User: The target is the bacterial chaperone DnaK: MVTDAKAHAAEDKKRRELIDTRNQADQLVYQTEKNIKENADKLDPATKNQLEAGVGRLKEAIKGENIDELKSALEALNQIWHQAAAKMYEAANAQQQSAGGAEQQGPAEPQGEKPPEAEDADYEVVDDKK

The starting design is a 70-residue minibinder: LSPEMKKIIKDILDNLKLAVKTLDHLISIAKSEIASDDDDDDAAKELIKLIESKKALEAPIDKFEKALQQ

How does it sit?

Model: Its two helices lie against a helical face of DnaK. Helix 1 makes most contacts, from target Lys14 to Tyr89, while helix 2 follows target Asp68 through Tyr89. All structures and binding effects here are computed, not measured.

User: Each trial edits the parent sequence, the best design so far. What do His25Ala, Leu26Phe, Lys63Arg and Ala67Glu do?

Model: Together they are predicted to impair binding severely. In helix 1, His25 lay against target Asp20, Thr21 and Gln24, and Leu26 against Thr21, Ile67 and Leu70. The variant has no reliable placement, leaving the cause unclear.

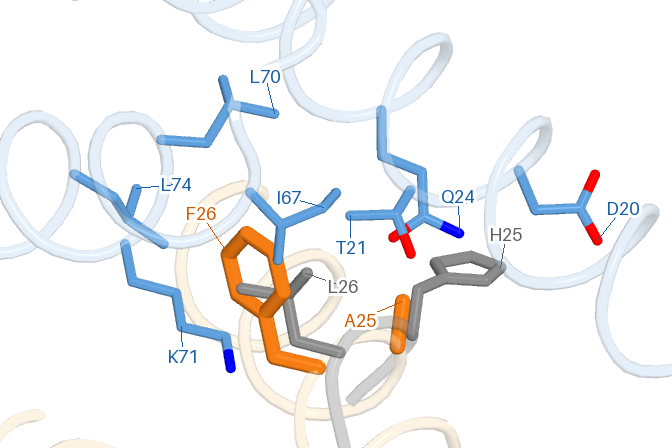
Leu26Phe and His25Ala near target Asp20, Thr21, Ile67 and Leu70, with old side chains gray, new ones orange and target residues blue. Dashes in these pictures mark polar contacts in a single prediction; the text follows the consensus of the predictions, so the two can differ.

User: And Leu18Trp, midway along helix 1?

Model: Predicted affinity decreases sharply. Leucine rested on target Leu28 and Gln31; with tryptophan, the binder finds no convincing fit. The rigid double ring is probably too bulky here.

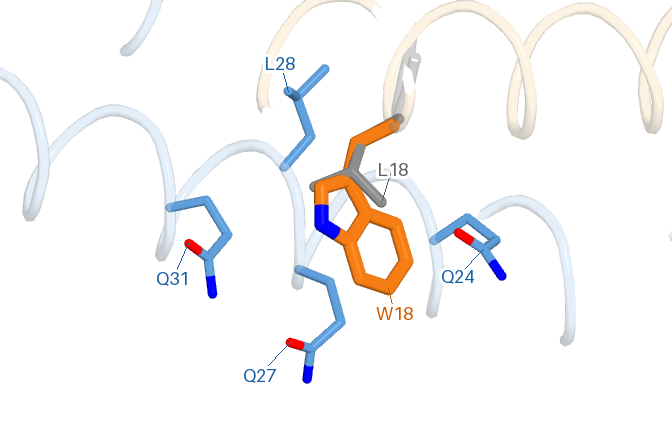
Leu18Trp beside target Leu28 and Gln31.

User: What about Ile12Phe, on the same helix?

Model: This edit is predicted to boost binding and enters the parent sequence. Isoleucine touched target Trp81 and Ala85. Phenylalanine also reaches Asn35, Leu43, Ala84 and Met88 as the binder shifts, suggesting that its ring fills a largely hydrophobic pocket more completely.

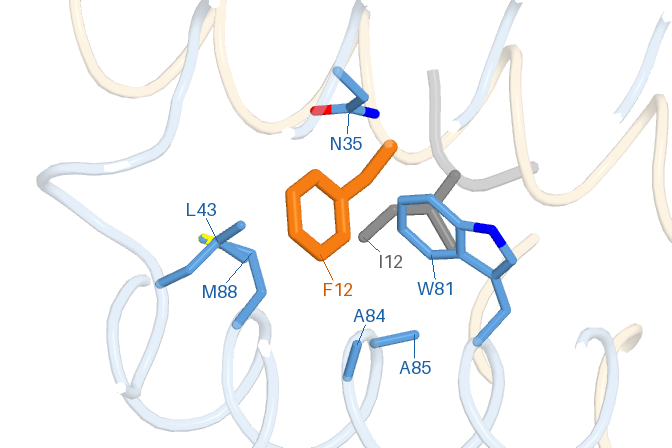
Ile12Phe among target Leu43, Trp81, Ala85 and Met88.

User: How does Phe64Leu, in helix 2, fare?

Model: The modelled interaction gets weaker, so phenylalanine stays. Its ring covered target Ala85, Met88 and Tyr89, whereas leucine reaches only Ala85. Less nonpolar surface is probably buried in this setting.

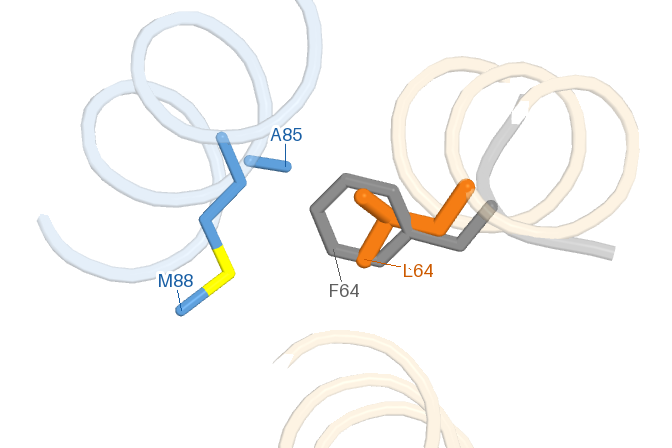
Phe64Leu near target Ala85 and Met88, with the old binder overlaid on the new pose.

User: What comes of Ile8Met, Leu23Val, Lys49Arg and Ala56Lys?

Model: Predicted affinity increases, and all are carried forward. In helix 1, flexible Met8 adds target Leu43 to its contacts with Asn39, Lys42 and Met88, while Val23 only grazes Asn78. In helix 2, Arg49 preserves a salt bridge to target Glu75, and Lys56 gains a backbone hydrogen bond with His82. No edit can be credited individually.

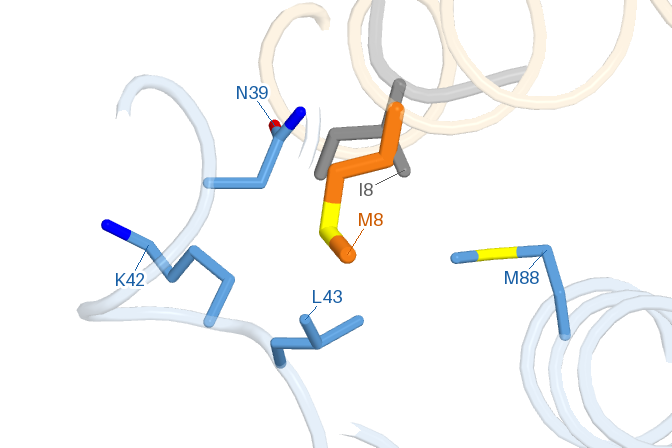
Ile8Met beside target Asn39, Lys42, Leu43 and Met88.

User: And Lys7Leu, Ile9Leu, Asp11Pro and Arg49Gln?

Model: These are predicted to diminish binding. Binder positions 7 and 49 lose salt bridges to target Glu38 and Glu75, and Leu9 draws away from target Met88. Pro11 gives up a hydrogen bond to target Asn39 and may also strain helix 1.

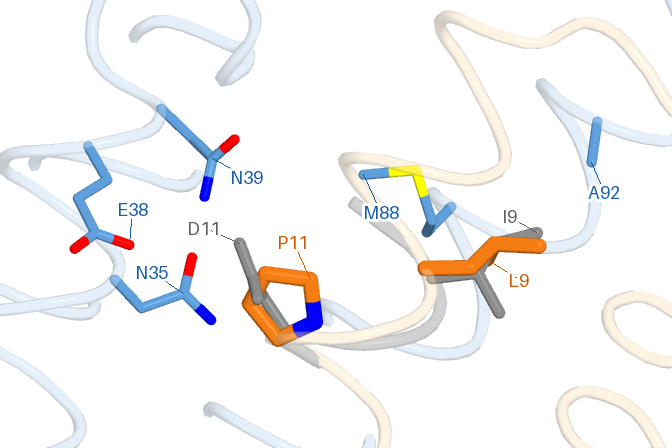
Asp11Pro and Ile9Leu near target Asn35, Asn39 and Met88.

User: What happens with Met5Lys and Phe64Val?

Model: The modelled interaction weakens. Met5, early in helix 1, sat on target Ala91 and Ala92, but lysine merely brushes Gln95. Val64 loses hold of target Ala85, Met88 and Tyr89. Both changes plausibly cost hydrophobic packing.

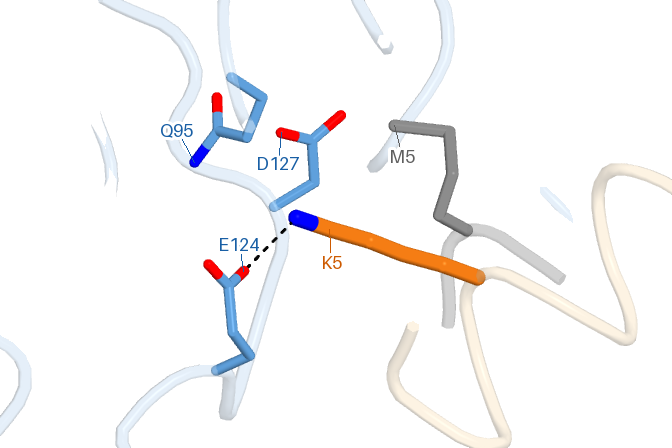
Met5Lys near target Gln95, with the old binder overlaid on the new pose.

User: How about Asn15Met and Thr22His, both in helix 1?

Model: The pair is predicted to impair binding greatly. Methionine packs against the target but cannot make Asn15's hydrogen bonds to Thr32 and Asn35. Histidine trades Thr22's bond to target Asn78 for one to Gln24. Those original polar pairings may matter more than extra bulk.

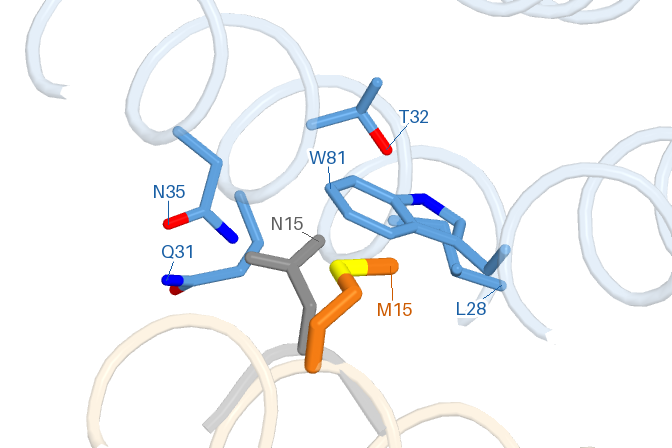
Asn15Met among target Thr32, Asn35 and Trp81.

User: What of Leu1Pro, Leu18Val and Phe64Leu together?

Model: They are predicted to improve binding and join the parent sequence. At the binder's tip, Pro1 leaves target Ala92 and Gln96. Val18 retains target Gln27, Leu28 and Gln31, and Leu64 now touches Met88 and Tyr89. The contacts don't explain the gain. Phe64Leu alone was unfavorable earlier, so its companions may compensate, or its effect may depend on context.

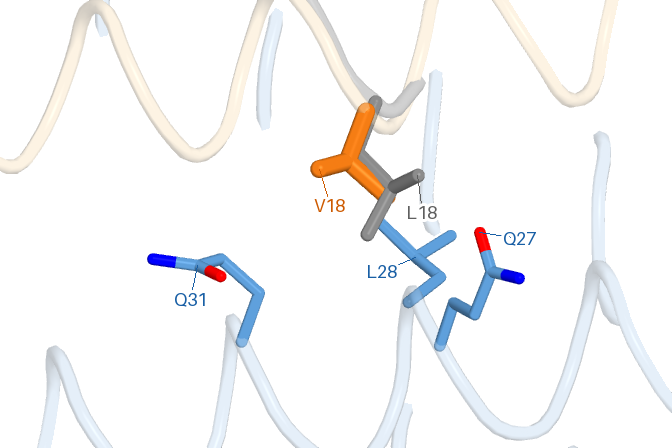
Leu18Val against target Gln27, Leu28 and Gln31.

User: And Asp11Gln with Leu64Pro?

Model: Predicted affinity falls steeply. Gln11 hydrogen-bonds to target Glu38 and Asn39 but loses the backbone bond with Asn35. Pro64 gives up target Met88 and, lacking a backbone amide hydrogen, may distort helix 2.

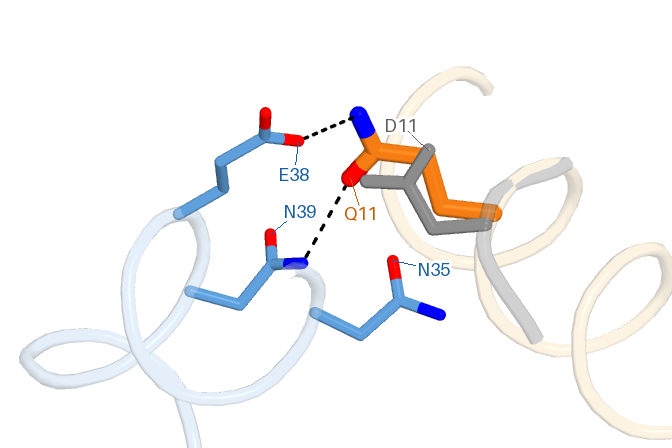
Asp11Gln near target Asn35, Glu38 and Asn39.

User: What do Phe12Val and Glu33Arg do?

Model: They are predicted to diminish binding. Valine no longer reaches target Asn35, Leu43 or Ala84, probably underfilling the pocket. At the end of helix 1, Arg33 swaps one like-charge neighbor, target Glu17, for another, Lys71.

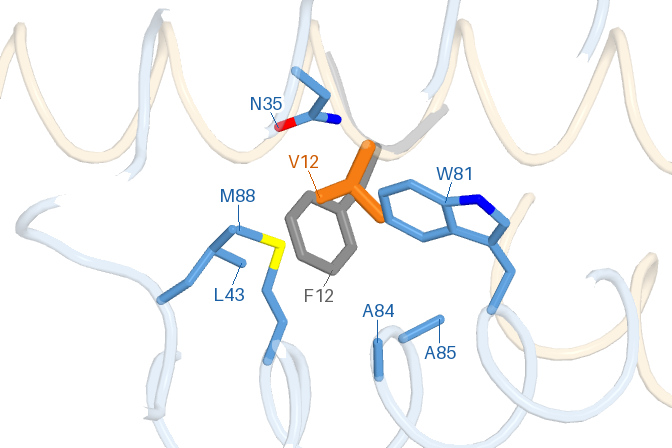
Phe12Val among target Leu43, Trp81, Ala84 and Met88.

User: How do Thr22Asn and Glu46His fare?

Model: The modelled interaction gets weaker. Asn22 loses threonine's packing on target Leu28 and its hydrogen bond to Asn78. That seems to outweigh His46, in helix 2, replacing a likely repulsion from target Glu75 with a hydrogen bond.

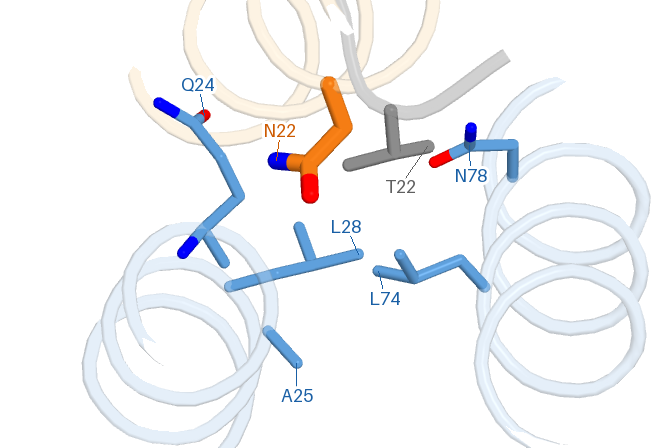
Thr22Asn near target Leu28, Leu74 and Asn78.

User: What about Lys7Arg and Met8Trp?

Model: Predicted affinity decreases. Although still positive, Arg7 fails to keep the salt bridge to target Glu38. Trp8 touches the same residues as methionine, but binder Phe12 loses target Leu43, possibly through crowding.

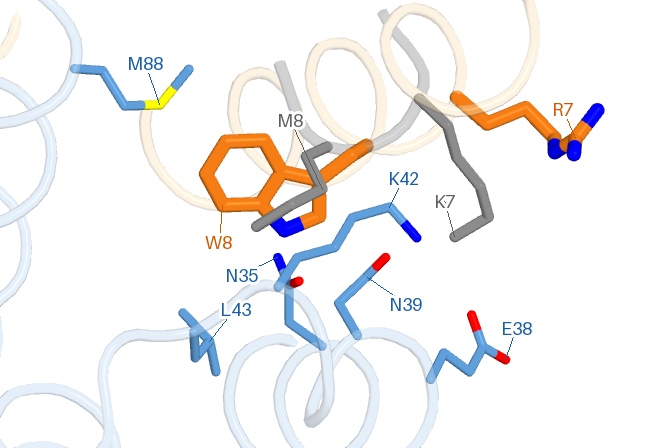
Met8Trp and Lys7Arg near target Glu38, Lys42 and Leu43.

User: And Asp11Ser alone?

Model: Predicted binding is essentially unchanged, and aspartate stays. Serine removes a negative charge near target Glu38 and hydrogen-bonds to Asn35, but the bond to Asn39 disappears, as does binder Lys7's salt bridge. These effects may cancel.

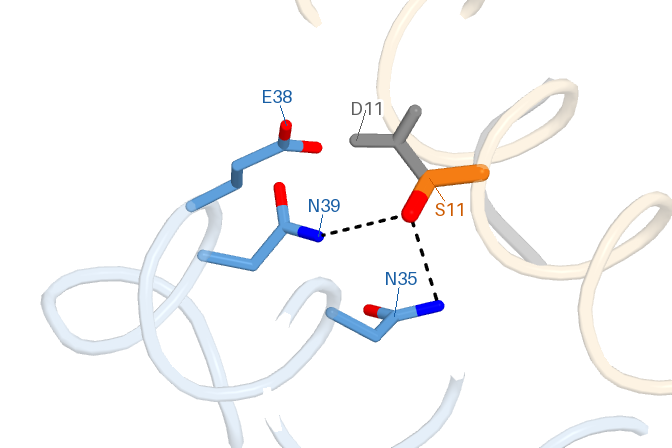
Asp11Ser near target Asn35, Glu38 and Asn39.

User: What happens with Asn15Glu and Thr22Gln?

Model: The modelled interaction gets much weaker. Glu15 hydrogen-bonds to target Thr32 and Trp81 but loses Asn35, and partly burying its charge may be costly. Gln22 keeps target Leu74 while losing Gln24, Leu28 and Asn78.

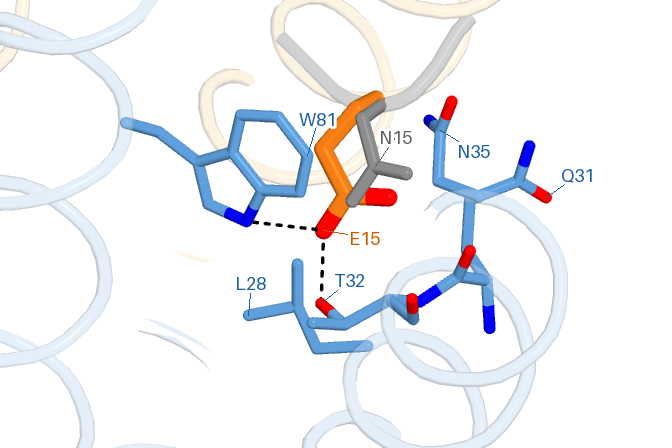
Asn15Glu among target Thr32, Asn35 and Trp81.

User: How about Ala59Glu and Pro60Glu, in helix 2?

Model: These are predicted to boost binding, and both enter the parent sequence. Position 59 has no lasting target contact either way. Pro60 touched only target Ala85, whereas glutamate also spans His82 and Ala86. Longer reach and a more regular helix could both help, though neither edit is tested alone.

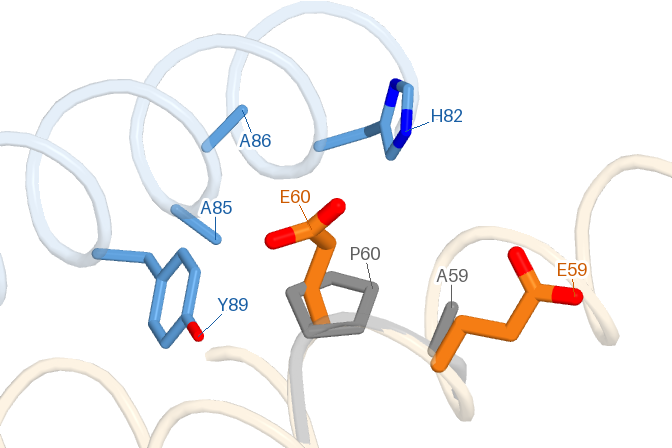
Pro60Glu and Ala59Glu near target His82, Ala85 and Ala86.

User: And Asp14Glu, Glu46Asp and Glu60Gln?

Model: Predicted affinity holds about steady, so none is kept. Binder position 14 still skims target Gln31, and shorter Asp46 loses both a salt bridge to Lys71 and a likely repulsion from Glu75. Gln60 keeps glutamate's packing and adds a bond to target Ala86's backbone, suggesting that charge is dispensable there.

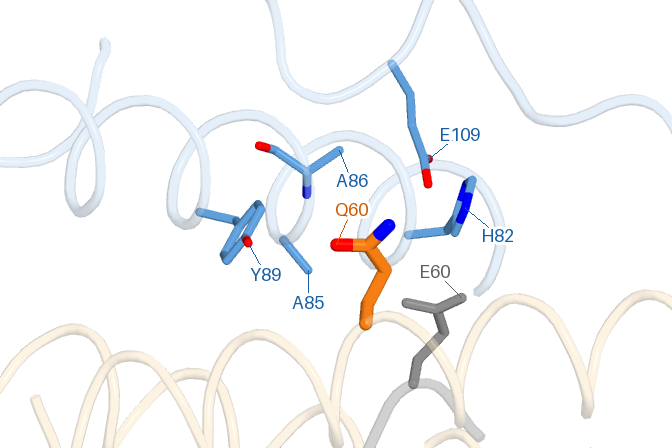
Glu60Gln against target His82, Ala85 and Ala86.

User: What does Glu33Gln do?

Model: It leaves predicted binding much the same and is not adopted. Glutamate now pairs with target Lys71, which neutral glutamine hardly contacts, so this salt bridge appears to contribute little.

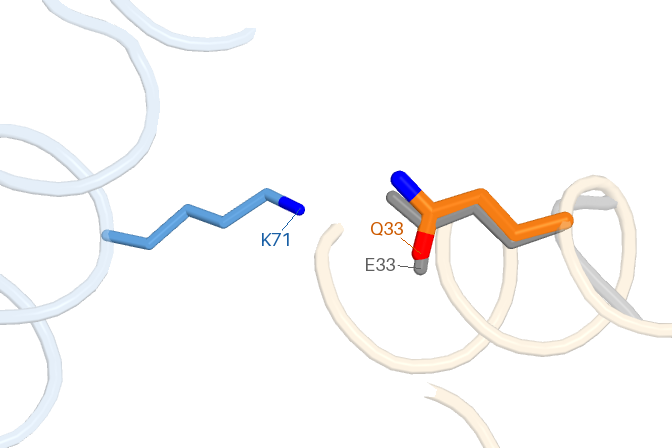
Glu33Gln beside target Lys71.

User: What about Asp11Thr, Phe12His, Thr22Asp and Glu33Phe?

Model: The set is predicted to impair binding drastically, and no dependable arrangement emerges. A polar ring in Phe12's pocket and a charge beside target Leu28 and Leu74 are plausible causes, but cannot be separated from the other edits.

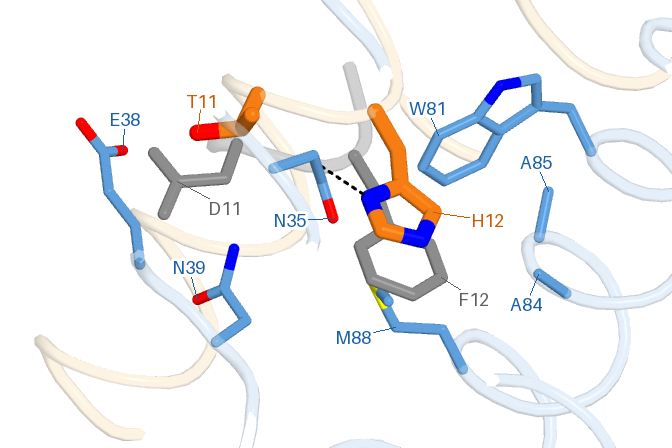
Phe12His and Asp11Thr near target Asn35, Trp81 and Met88.

User: Which design is best overall?

Model: The parent sequence reached with Ala59Glu and Pro60Glu, whose predicted binding is far stronger than the start's, with a confidently modelled interface: PSPEMKKMIKDFLDNLKVAVKTVDHLISIAKSEIASDDDDDDAAKELIRLIESKKKLEEEIDKLEKALQQ

It carries Leu1Pro, Ile8Met, Ile12Phe, Leu18Val, Leu23Val, Lys49Arg, Ala56Lys, Ala59Glu, Pro60Glu and Phe64Leu.

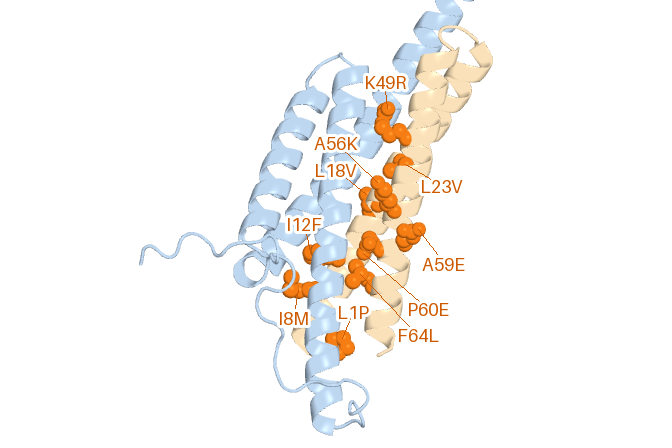
The final complex, with the target pale blue, the binder pale orange and side chains changed from the start as orange spheres.

User: So what does this target want from a binder?

Model: The predictions most clearly favor phenylalanine at binder position 12, filling the pocket formed by target Leu43, Trp81, Ala84, Ala85 and Met88. Around it, the best design has methionines at 5 and 8, a sizable hydrophobic residue at 64, and a long polar side chain at 60 reaching target His82 and Ala86.

Further along, the predictions favor a modest aliphatic residue at 18 and compact hydrogen-bonding ones in Asn15 and Thr22, although the evidence for those two comes from combined edits. Binder Lys7 and Arg49 complement target Glu38 and Glu75, while the charges at 11 and 33 seem optional.

They argue against tryptophan at 18 and, less directly, against tryptophan at 8, small or polar residues at 12, and prolines within the contacting helices.